The target here is the regulatory protein RecX from Pseudoalteromonas, or possibly one domain of it. RecX proteins are best known as regulators of the recombinase RecA. The starting binder is a 91-residue minibinder built from three helices.

Target sequence: MDEQTKQKLKNYVLWLLGRQEYSKKELAQKLRMKDASEDYIEQLLSWCESLGYIDEKRYCESFLRRQINKGLGQKRVLAEATNKGVDRAQLMTLIEEQEIDWFELALETYQRKYGLGDKQLDYKEKAKRVRYMMYRGFGYEEINFAMQATIGD
Starting design: SDEEIREEHLRILEEIRAELEEMLKEQEAKNRESGGKSKRIKQIIFDILFLLELVKQLIEDAENPAYPNYLIAMIIEEIIKLFRALVKKAQ

The two are predicted to dock like this:
């Protein structure tokens, strides 16, 4: 690639990074859509990382906070991490360090969707709610905790 | 093929159901002899049977027989996790 094209791609990446955190995976995809060569993509992103413009741990922390705020369970957070280019090992370390209470998050997510209630659910309603919470990435033990705690309140 | 995968999953789910029903018979015998542990094991068996019925209905309701539906895969994973824990607890 000529130097003018390289400079345009560099300016583009710096513009993106000025707006928000990005993973290397996300930036590589955006550069491929601009027809950047793989050699230059590696060079440019390595340069950005060496200067601290890309920080995989900082991105992982921001990502995890956003997923928790959405009320997503651990299975869904891990699935979204793969899609966003977040390293799974680093994410699991961060989850352990922050001591995230997945049972409490399931309760909050459940009550936000379904409110507070003391009625036993019929099979059809229970099945609908379990499907929703499983889709949100919660395990059955967390979901059952949320349903039982809500009924007891 | 997708149809072969679907058939294999249904076969595996039926094997788990049969094992759970056998475990339930054993727990009914134990409940007459000793109490609270058998009750908790039976509750776990019923929870897994609920999830088995849930995923069976999702598989049968699918417009496209192609597998996987992400939700179906997650429920099957949860069933297997709970079943392994149950087998350990029942030993």
């Amino acid at each position: 690639m000529d130097e003018q094209t390289k400079q345009k791609l560099k300016n583009y990446v710096l513009w993106l990074l000025g707006r928000q955190e990005y993973s290397k995976k996300e930036l590589a995809q955006k550069l491929r859509m601009k027809d950047a060569s793989e050699d230059y993509i590696e060079q440019l992103l390595s340069w950005c990382e060496s200067l601290g413009y890309i920080d995989e741990k900082r991105y992982c922390e921001s990502f995890l906070r956003r997923q928790i705020n959405k009320g997503l369970g651990q299975k869904r957070v891990l699935a979204e991490a793969t899609n966003k280019g977040v390293d799974r090992a680093q994410l699991m370390t961060l989850i352990e360090e922050q001591e995230i209470d997945w049972f409490e998050l399931a309760l909050e997510t459940y009550q936000r969707k379904y409110g507070l209630g003391d009625k036993q659910l019929d099979y059809k309603e229970k099945a609908k709610r379990v499907r929703y919470m499983m889709y949100r990435g919660f395990g059955y033990e967390e979901i059952n905790f949320a349903m039982q705690a809500t009924i007891g309140d | 093929s997708d149809e072969e995968i679907r058939e294999e999953h249904l076969r595996i789910l039926e094997e788990i159901r049969a094992e759970l029903e056998e475990m339930l018979k054993e727990q009914e015998a134990k409940n007459r002899e000793s109490g609270g542990k058998s009750k908790r094991i039976k509750q776990i068996i019923f929870d897994i049977l609920f999830l088995l019925e849930l995923v069976k209905q999702l598989i049968e309701d699918a417009e496209n027989p192609a597998y996987p539906n992400y939700l179906i895969a997650m429920i099957i994973e949860e069933i297997i996790k709970l079943f392994r824990a149950l087998v350990k607890k029942a030993q």

In the starting pose, helices 2 and 3 of the binder lay against the target, while helix 1 made no steady contact. From helix 2, Phe50 sat among the target's Tyr123, Lys126, Ala127, Val130 and Tyr140, and Leu54 and Leu58 reached toward Arg131. From helix 3, Leu71 covered Met134 and Tyr135, Met74 met Lys75 and Gly137, and Glu78 formed a salt bridge with Lys75. The target surface is therefore mixed: greasy and aromatic patches framed by positive charge.

The structures and the rankings below all come from computation, and nothing was measured in a laboratory. Each mutant was built on the best design so far and replaced it only if its predicted affinity was higher.

The first mutant carried Q57L. Gln57, on helix 2 of the binder, only grazed the target's Tyr123. Predicted affinity decreased. The model settled on no reliable placement for Leu57, so its contacts cannot explain the drop.

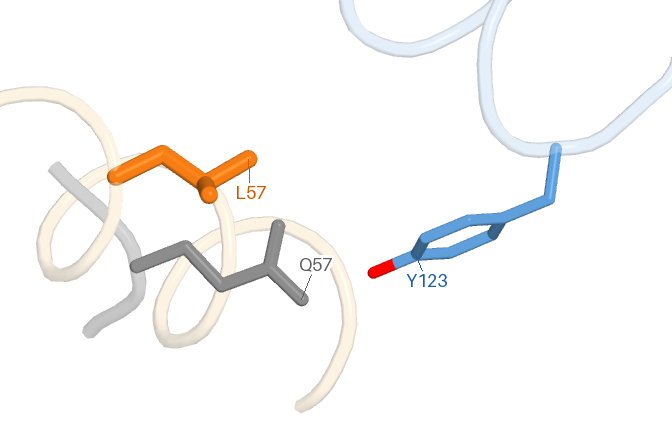
Q57L near the target's Tyr123, with the old side chain in gray, the new one in orange and the target in blue. These views use one predicted model apiece and draw its polar contacts as dashes; the text counts only contacts that most of the models share.

Next came F50M, also on helix 2. Phe50 was a central contact residue, touching Tyr123, Lys126, Ala127, Val130 and Tyr140 of the target. With methionine there, predicted affinity decreased, and again the pose was not reliable enough to read contacts from. Losing a flat aromatic ring among two tyrosines and greasy side chains may be part of the reason.

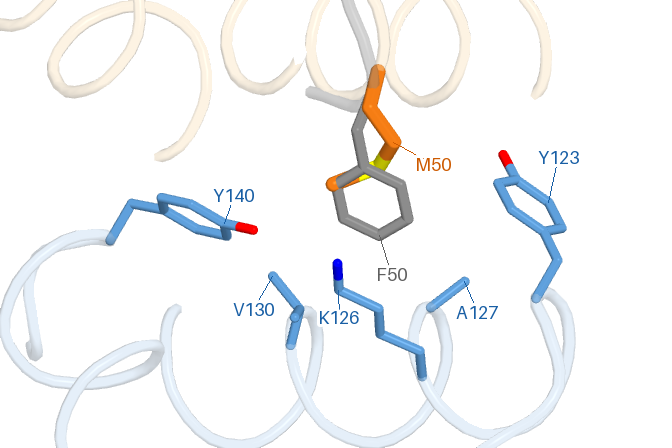
F50M, laid onto the earlier design's pose, with the target's Tyr123, Lys126, Ala127, Val130 and Tyr140.

The third mutant tested Y70E, near the start of helix 3. Tyr70 had no steady contact with the target. This time predicted affinity increased by a large margin, and Glu70 was carried forward. In the new model it lay against the target's Ala79, hydrogen-bonded to Thr82 and formed a salt bridge with Arg88. The opposite charges of Glu70 and Arg88 probably helped. The whole pose also shifted, however: Leu54 and Leu58 now met Met134, Asn64 met Tyr135, and some contacts with Arg131 and Tyr140 were lost. The gain cannot be assigned to the new glutamate contacts alone.

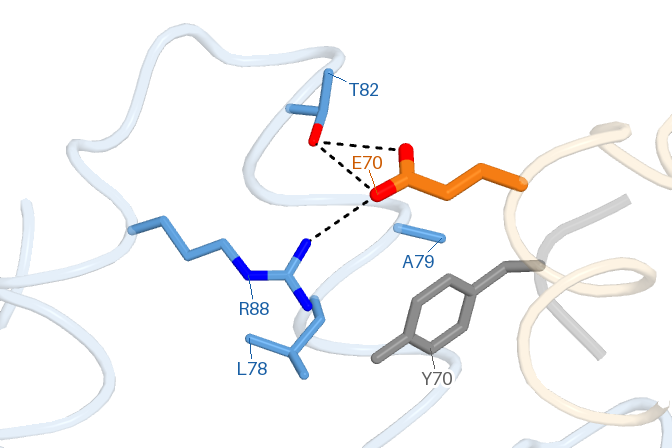
Y70E, with the old binder laid onto the new pose, beside the target's Leu78, Ala79, Thr82 and Arg88.

I75V followed, further along helix 3, where Ile75 rested on the target's Met134. Predicted affinity decreased, so isoleucine stayed. Val75 touched Lys75 of the target instead of Met134, and the binder's Asn64 let go of Tyr135. Valine is slightly smaller than isoleucine, which may have left Met134 less well covered.

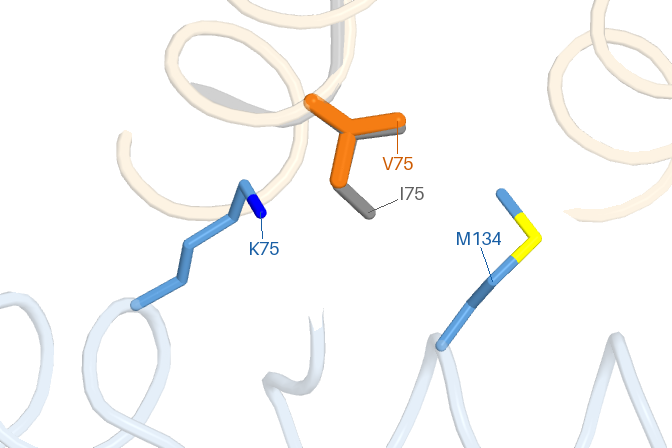
I75V beside the target's Lys75 and Met134.

Q57L was then tried again, now in the design carrying Glu70. In this pose Gln57 brushed lightly against the target's Arg131 rather than Tyr123. Predicted affinity decreased once more. Leu57 made the same slight contact with Arg131, while Asn64 lost its contact with Tyr135. Perhaps a greasy side chain is simply a poorer neighbor for a charged arginine than a polar one.

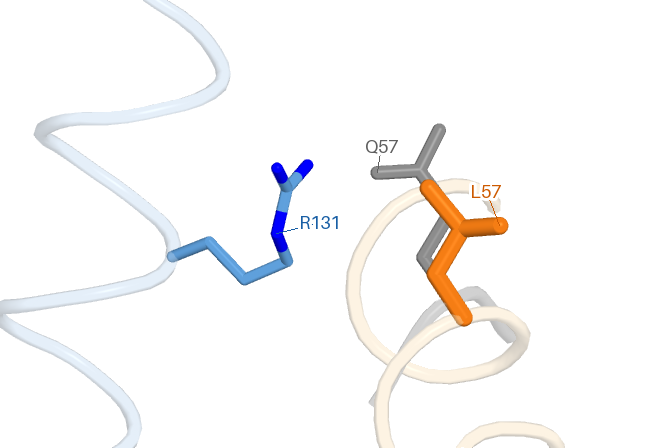
Q57L in the design carrying Glu70, beside the target's Arg131.

The next mutant carried L49K on helix 2. Leu49 had no steady contact with the target. Predicted affinity increased, and Lys49 joined Glu70 in the best design so far. The new side chain lay against Tyr123, and the pose shifted again. The binder's Phe46 now met Asp122, Tyr123 and Lys126, while Phe50 gave up Tyr123, Leu51 gave up Tyr140 and Leu54 gave up Ala127. One likely factor is length, since lysine is long enough to lie along the tyrosine, but the wider shift makes this uncertain.

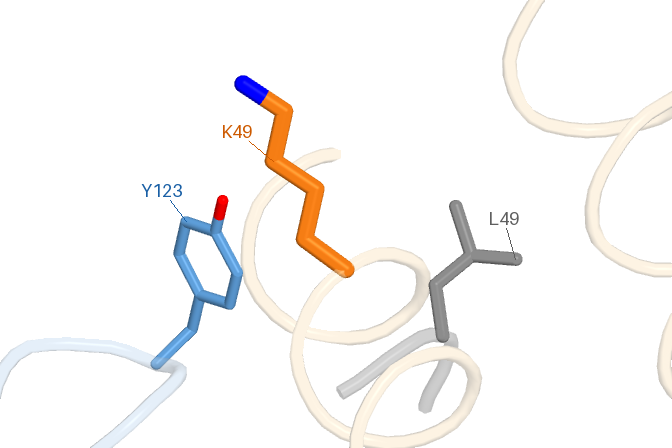
L49K, with the old binder laid onto the new pose, beside the target's Tyr123.

S34L took the search to helix 1, where Ser34 was away from the target. Predicted affinity did not change appreciably, and serine was kept. Leu34 made no steady contact either, which fits a position outside the interface.

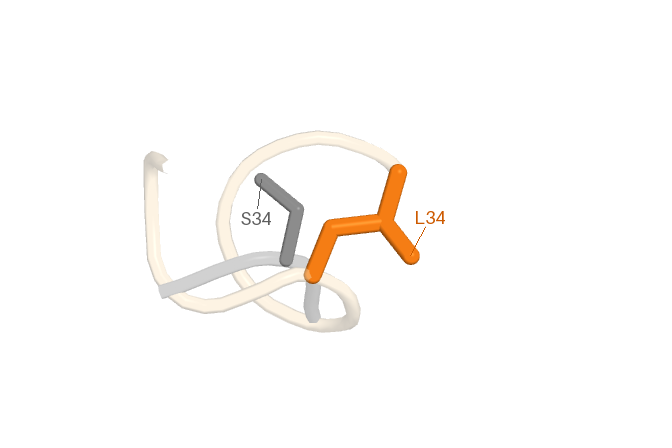
S34L on helix 1, with no target residue close enough to be drawn.

L58V returned to helix 2, where Leu58 now packed against the target's Tyr135. Predicted affinity held about level, so leucine remained. The shorter valine no longer reached the target steadily, yet the loss had no clear cost. The contact between Leu58 and Tyr135 seems to matter less than its place in the interface suggests.

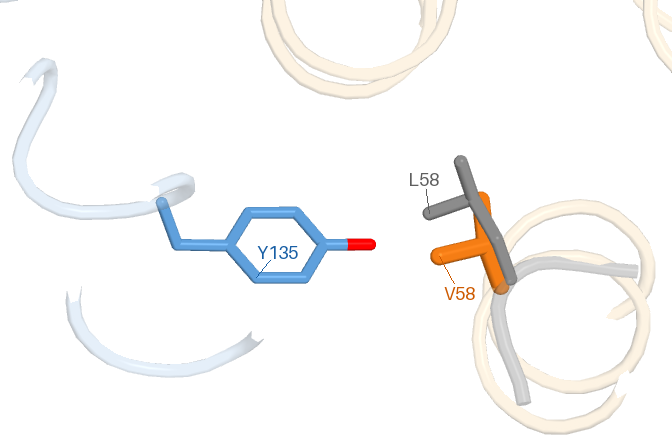
L58V beside the target's Tyr135.

E7Q was another change on helix 1, replacing a charged side chain with a neutral one of similar size. Glu7 touched nothing on the target. Predicted affinity was essentially unchanged, and glutamate stayed. Gln7 had no steady contact, so there was little for the swap to alter.

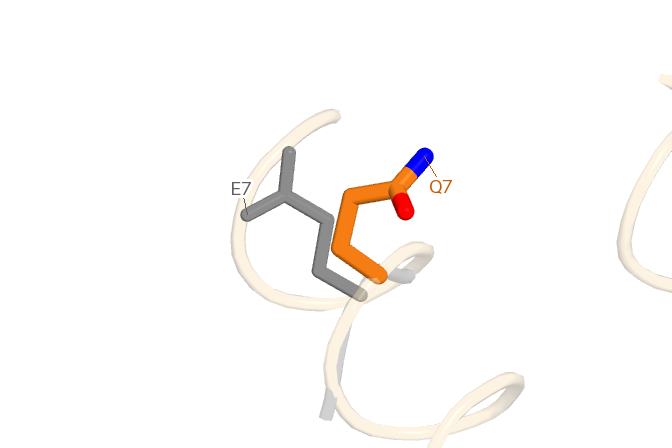
E7Q on helix 1, with no target residue close enough to be drawn.

E70Y put the original tyrosine back, this time alongside Lys49. In the current pose, Glu70 lay against Ala79, and its earlier links to Thr82 and Arg88 were no longer seen. Predicted affinity came out about the same, so Glu70 was retained. Tyr70 touched Ala79, Glu80 and Asn83 and hydrogen-bonded to Glu80, while the binder's Glu77 lost its salt bridge with Lys75. The new contacts may have offset the lost one. Either way, the large advantage of glutamate over tyrosine did not reappear in this background.

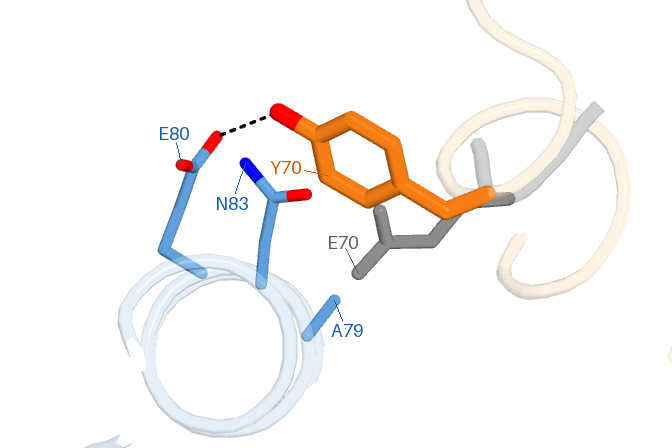
E70Y beside the target's Ala79, Glu80 and Asn83.

P65R altered the loop between helices 2 and 3, where Pro65 had no steady contact. Predicted affinity barely moved, and proline was kept. Arg65 found no partner on the target, and nearby Tyr67 lost its hydrogen bond to Arg131. That lost bond brought no clear penalty, and the contacts do not show why.

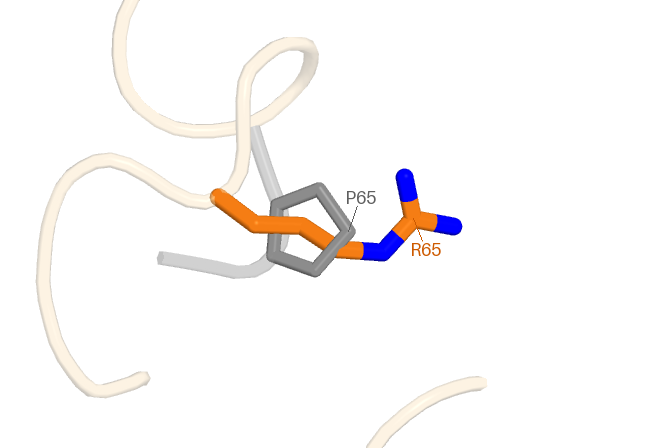
P65R in the loop before helix 3, with no target residue close enough to be drawn.

R84K swapped one positive side chain for another toward the end of helix 3, where Arg84 did not touch the target. Predicted affinity stayed roughly where it was, leaving arginine in place. Lys84 made no contact, and the charge was preserved, so a flat result is unsurprising.

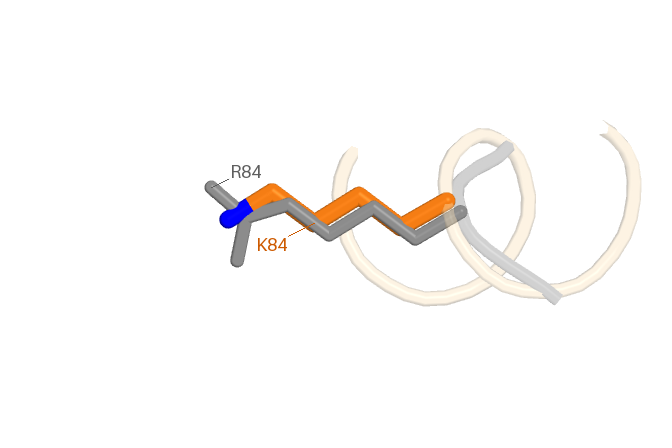
R84K on helix 3, with no target residue close enough to be drawn.

E22A removed a charged side chain from helix 1, again at a site without target contact. The model saw no real difference in predicted affinity, and Glu22 stayed. Ala22 touched nothing, although Phe50 regained contact with Tyr123 elsewhere in the interface. That extra contact did not translate into a clear gain.

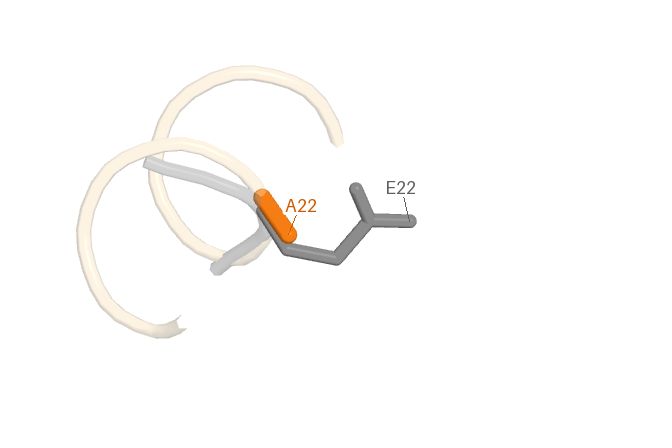
E22A on helix 1, with no target residue close enough to be drawn.

L58E revisited the residue packed against Tyr135, this time introducing an acid. Predicted affinity was again about equal, and leucine was kept. Glu58 still lay against Tyr135 and added a hydrogen bond to it. The polar link may have made up for the lost greasy surface, but valine had already shown that this position tolerates losing its contact altogether.

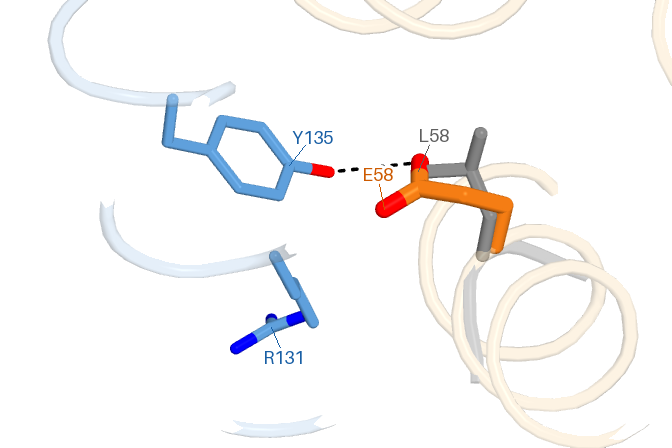
L58E beside the target's Arg131 and Tyr135.

F46A cut back the phenylalanine that had come to rest against Asp122, Tyr123 and Lys126. Predicted affinity showed no clear change, so Phe46 stayed. Ala46 was too small to keep any steady contact with the target. All three contacts vanished without a visible cost, so they are unlikely to account for much of the gain seen with Lys49.

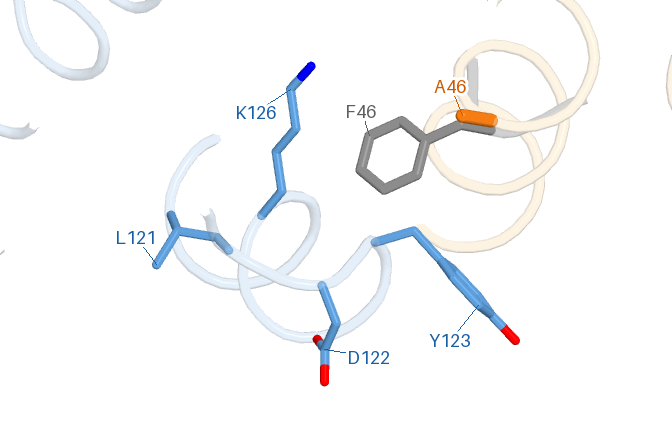
F46A beside the target's Leu121, Asp122, Tyr123 and Lys126.

K49Y asked whether an aromatic residue could do lysine's job against Tyr123. Predicted affinity was on a par with the best design so far, and Lys49 was retained. Tyr49 also packed on Tyr123. Both side chains are long enough to reach that ring, so a positive charge does not appear to be essential here.

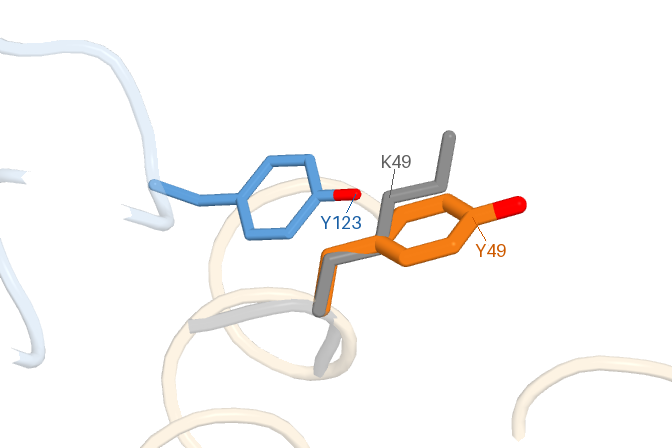
K49Y beside the target's Tyr123.

E70Q kept the approximate size of Glu70 but removed its charge. Glu70 was still resting on Ala79. Predicted affinity remained level, and glutamate was kept. The side chain of Gln70 hydrogen-bonded to the backbone of Ala79 and to Asn83, as well as packing on Ala79. Those polar contacts may have compensated for the missing charge.

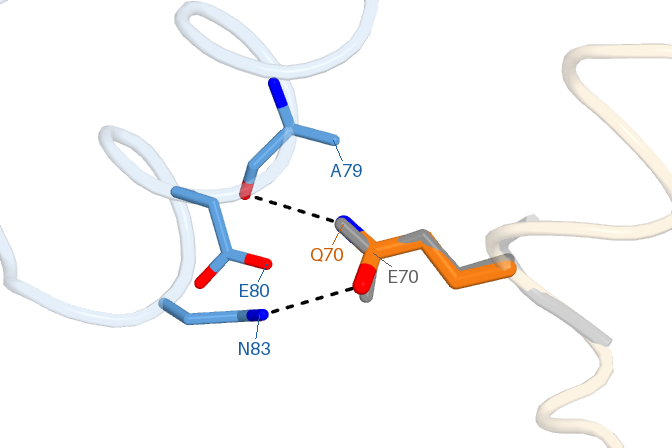
E70Q beside the target's Ala79, Glu80 and Asn83.

E70L replaced the same glutamate with a greasy side chain. Once more, predicted affinity was about the same, and Glu70 remained. Leu70 kept the contact with Ala79 and made no others. That shared contact may be enough in this pose, where neither charge nor hydrogen bonding seems to be required.

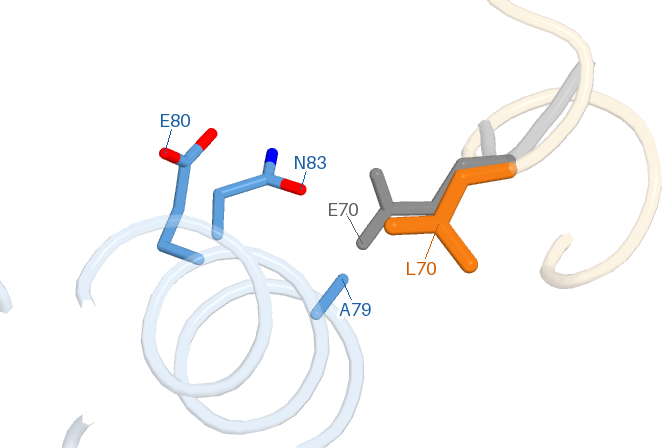
E70L beside the target's Ala79, Glu80 and Asn83.

The best design overall carries two changes from the start, Y70E and L49K, and its predicted affinity is far higher than that of the starting design.

Final design: SDEEIREEHLRILEEIRAELEEMLKEQEAKNRESGGKSKRIKQIIFDIKFLLELVKQLIEDAENPAYPNELIAMIIEEIIKLFRALVKKAQ

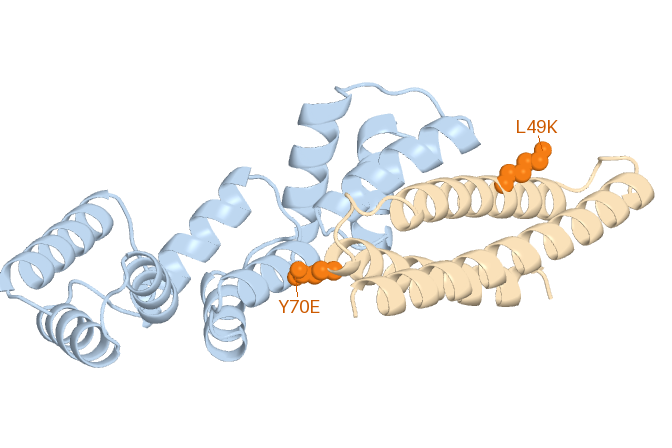
The whole final complex, with the target in pale blue, the binder in pale orange and the side chains that differ from the start as orange spheres.

What does this target want from a binder? The predictions favor two helices laid across its greasy and aromatic surface, with acids placed near its positive charges. On helix 2, position 50 favors phenylalanine over methionine, among Lys126, Ala127, Val130 and Tyr140. Position 49 favors a side chain long enough to reach Tyr123: lysine improved on leucine, and tyrosine did about as well as lysine. Position 57 favors glutamine, since leucine was worse in two different backgrounds.

On helix 3, position 75 favors isoleucine over the smaller valine, against Met134 and Tyr135. Leu71 and Met74 add more greasy contact around Tyr135. Glu77 and Glu78 pair with Lys75, and Asp61 at the end of helix 2 pairs with Arg131. These residues look well matched to their surroundings, but none was itself replaced, so their importance is inferred. Lys81 sits close to Lys75 with the same charge, which makes further positive charge there a doubtful choice.

Position 70 needs the most caution. Glutamate brought a large predicted gain over tyrosine at first, but once Lys49 was present, tyrosine, glutamine and leucine all performed about as well. The predictions support Glu70 as a good choice, not as a requirement.

The things to avoid are trimming Ile75, replacing Phe50 with a flexible methionine, and putting leucine at position 57. Contact alone is also a poor guide: Phe46 and Leu58 both touched the target, yet could lose those contacts without a clear predicted cost. Changes at positions 7, 22, 34, 65 and 84, which did not touch the target, made little difference either way.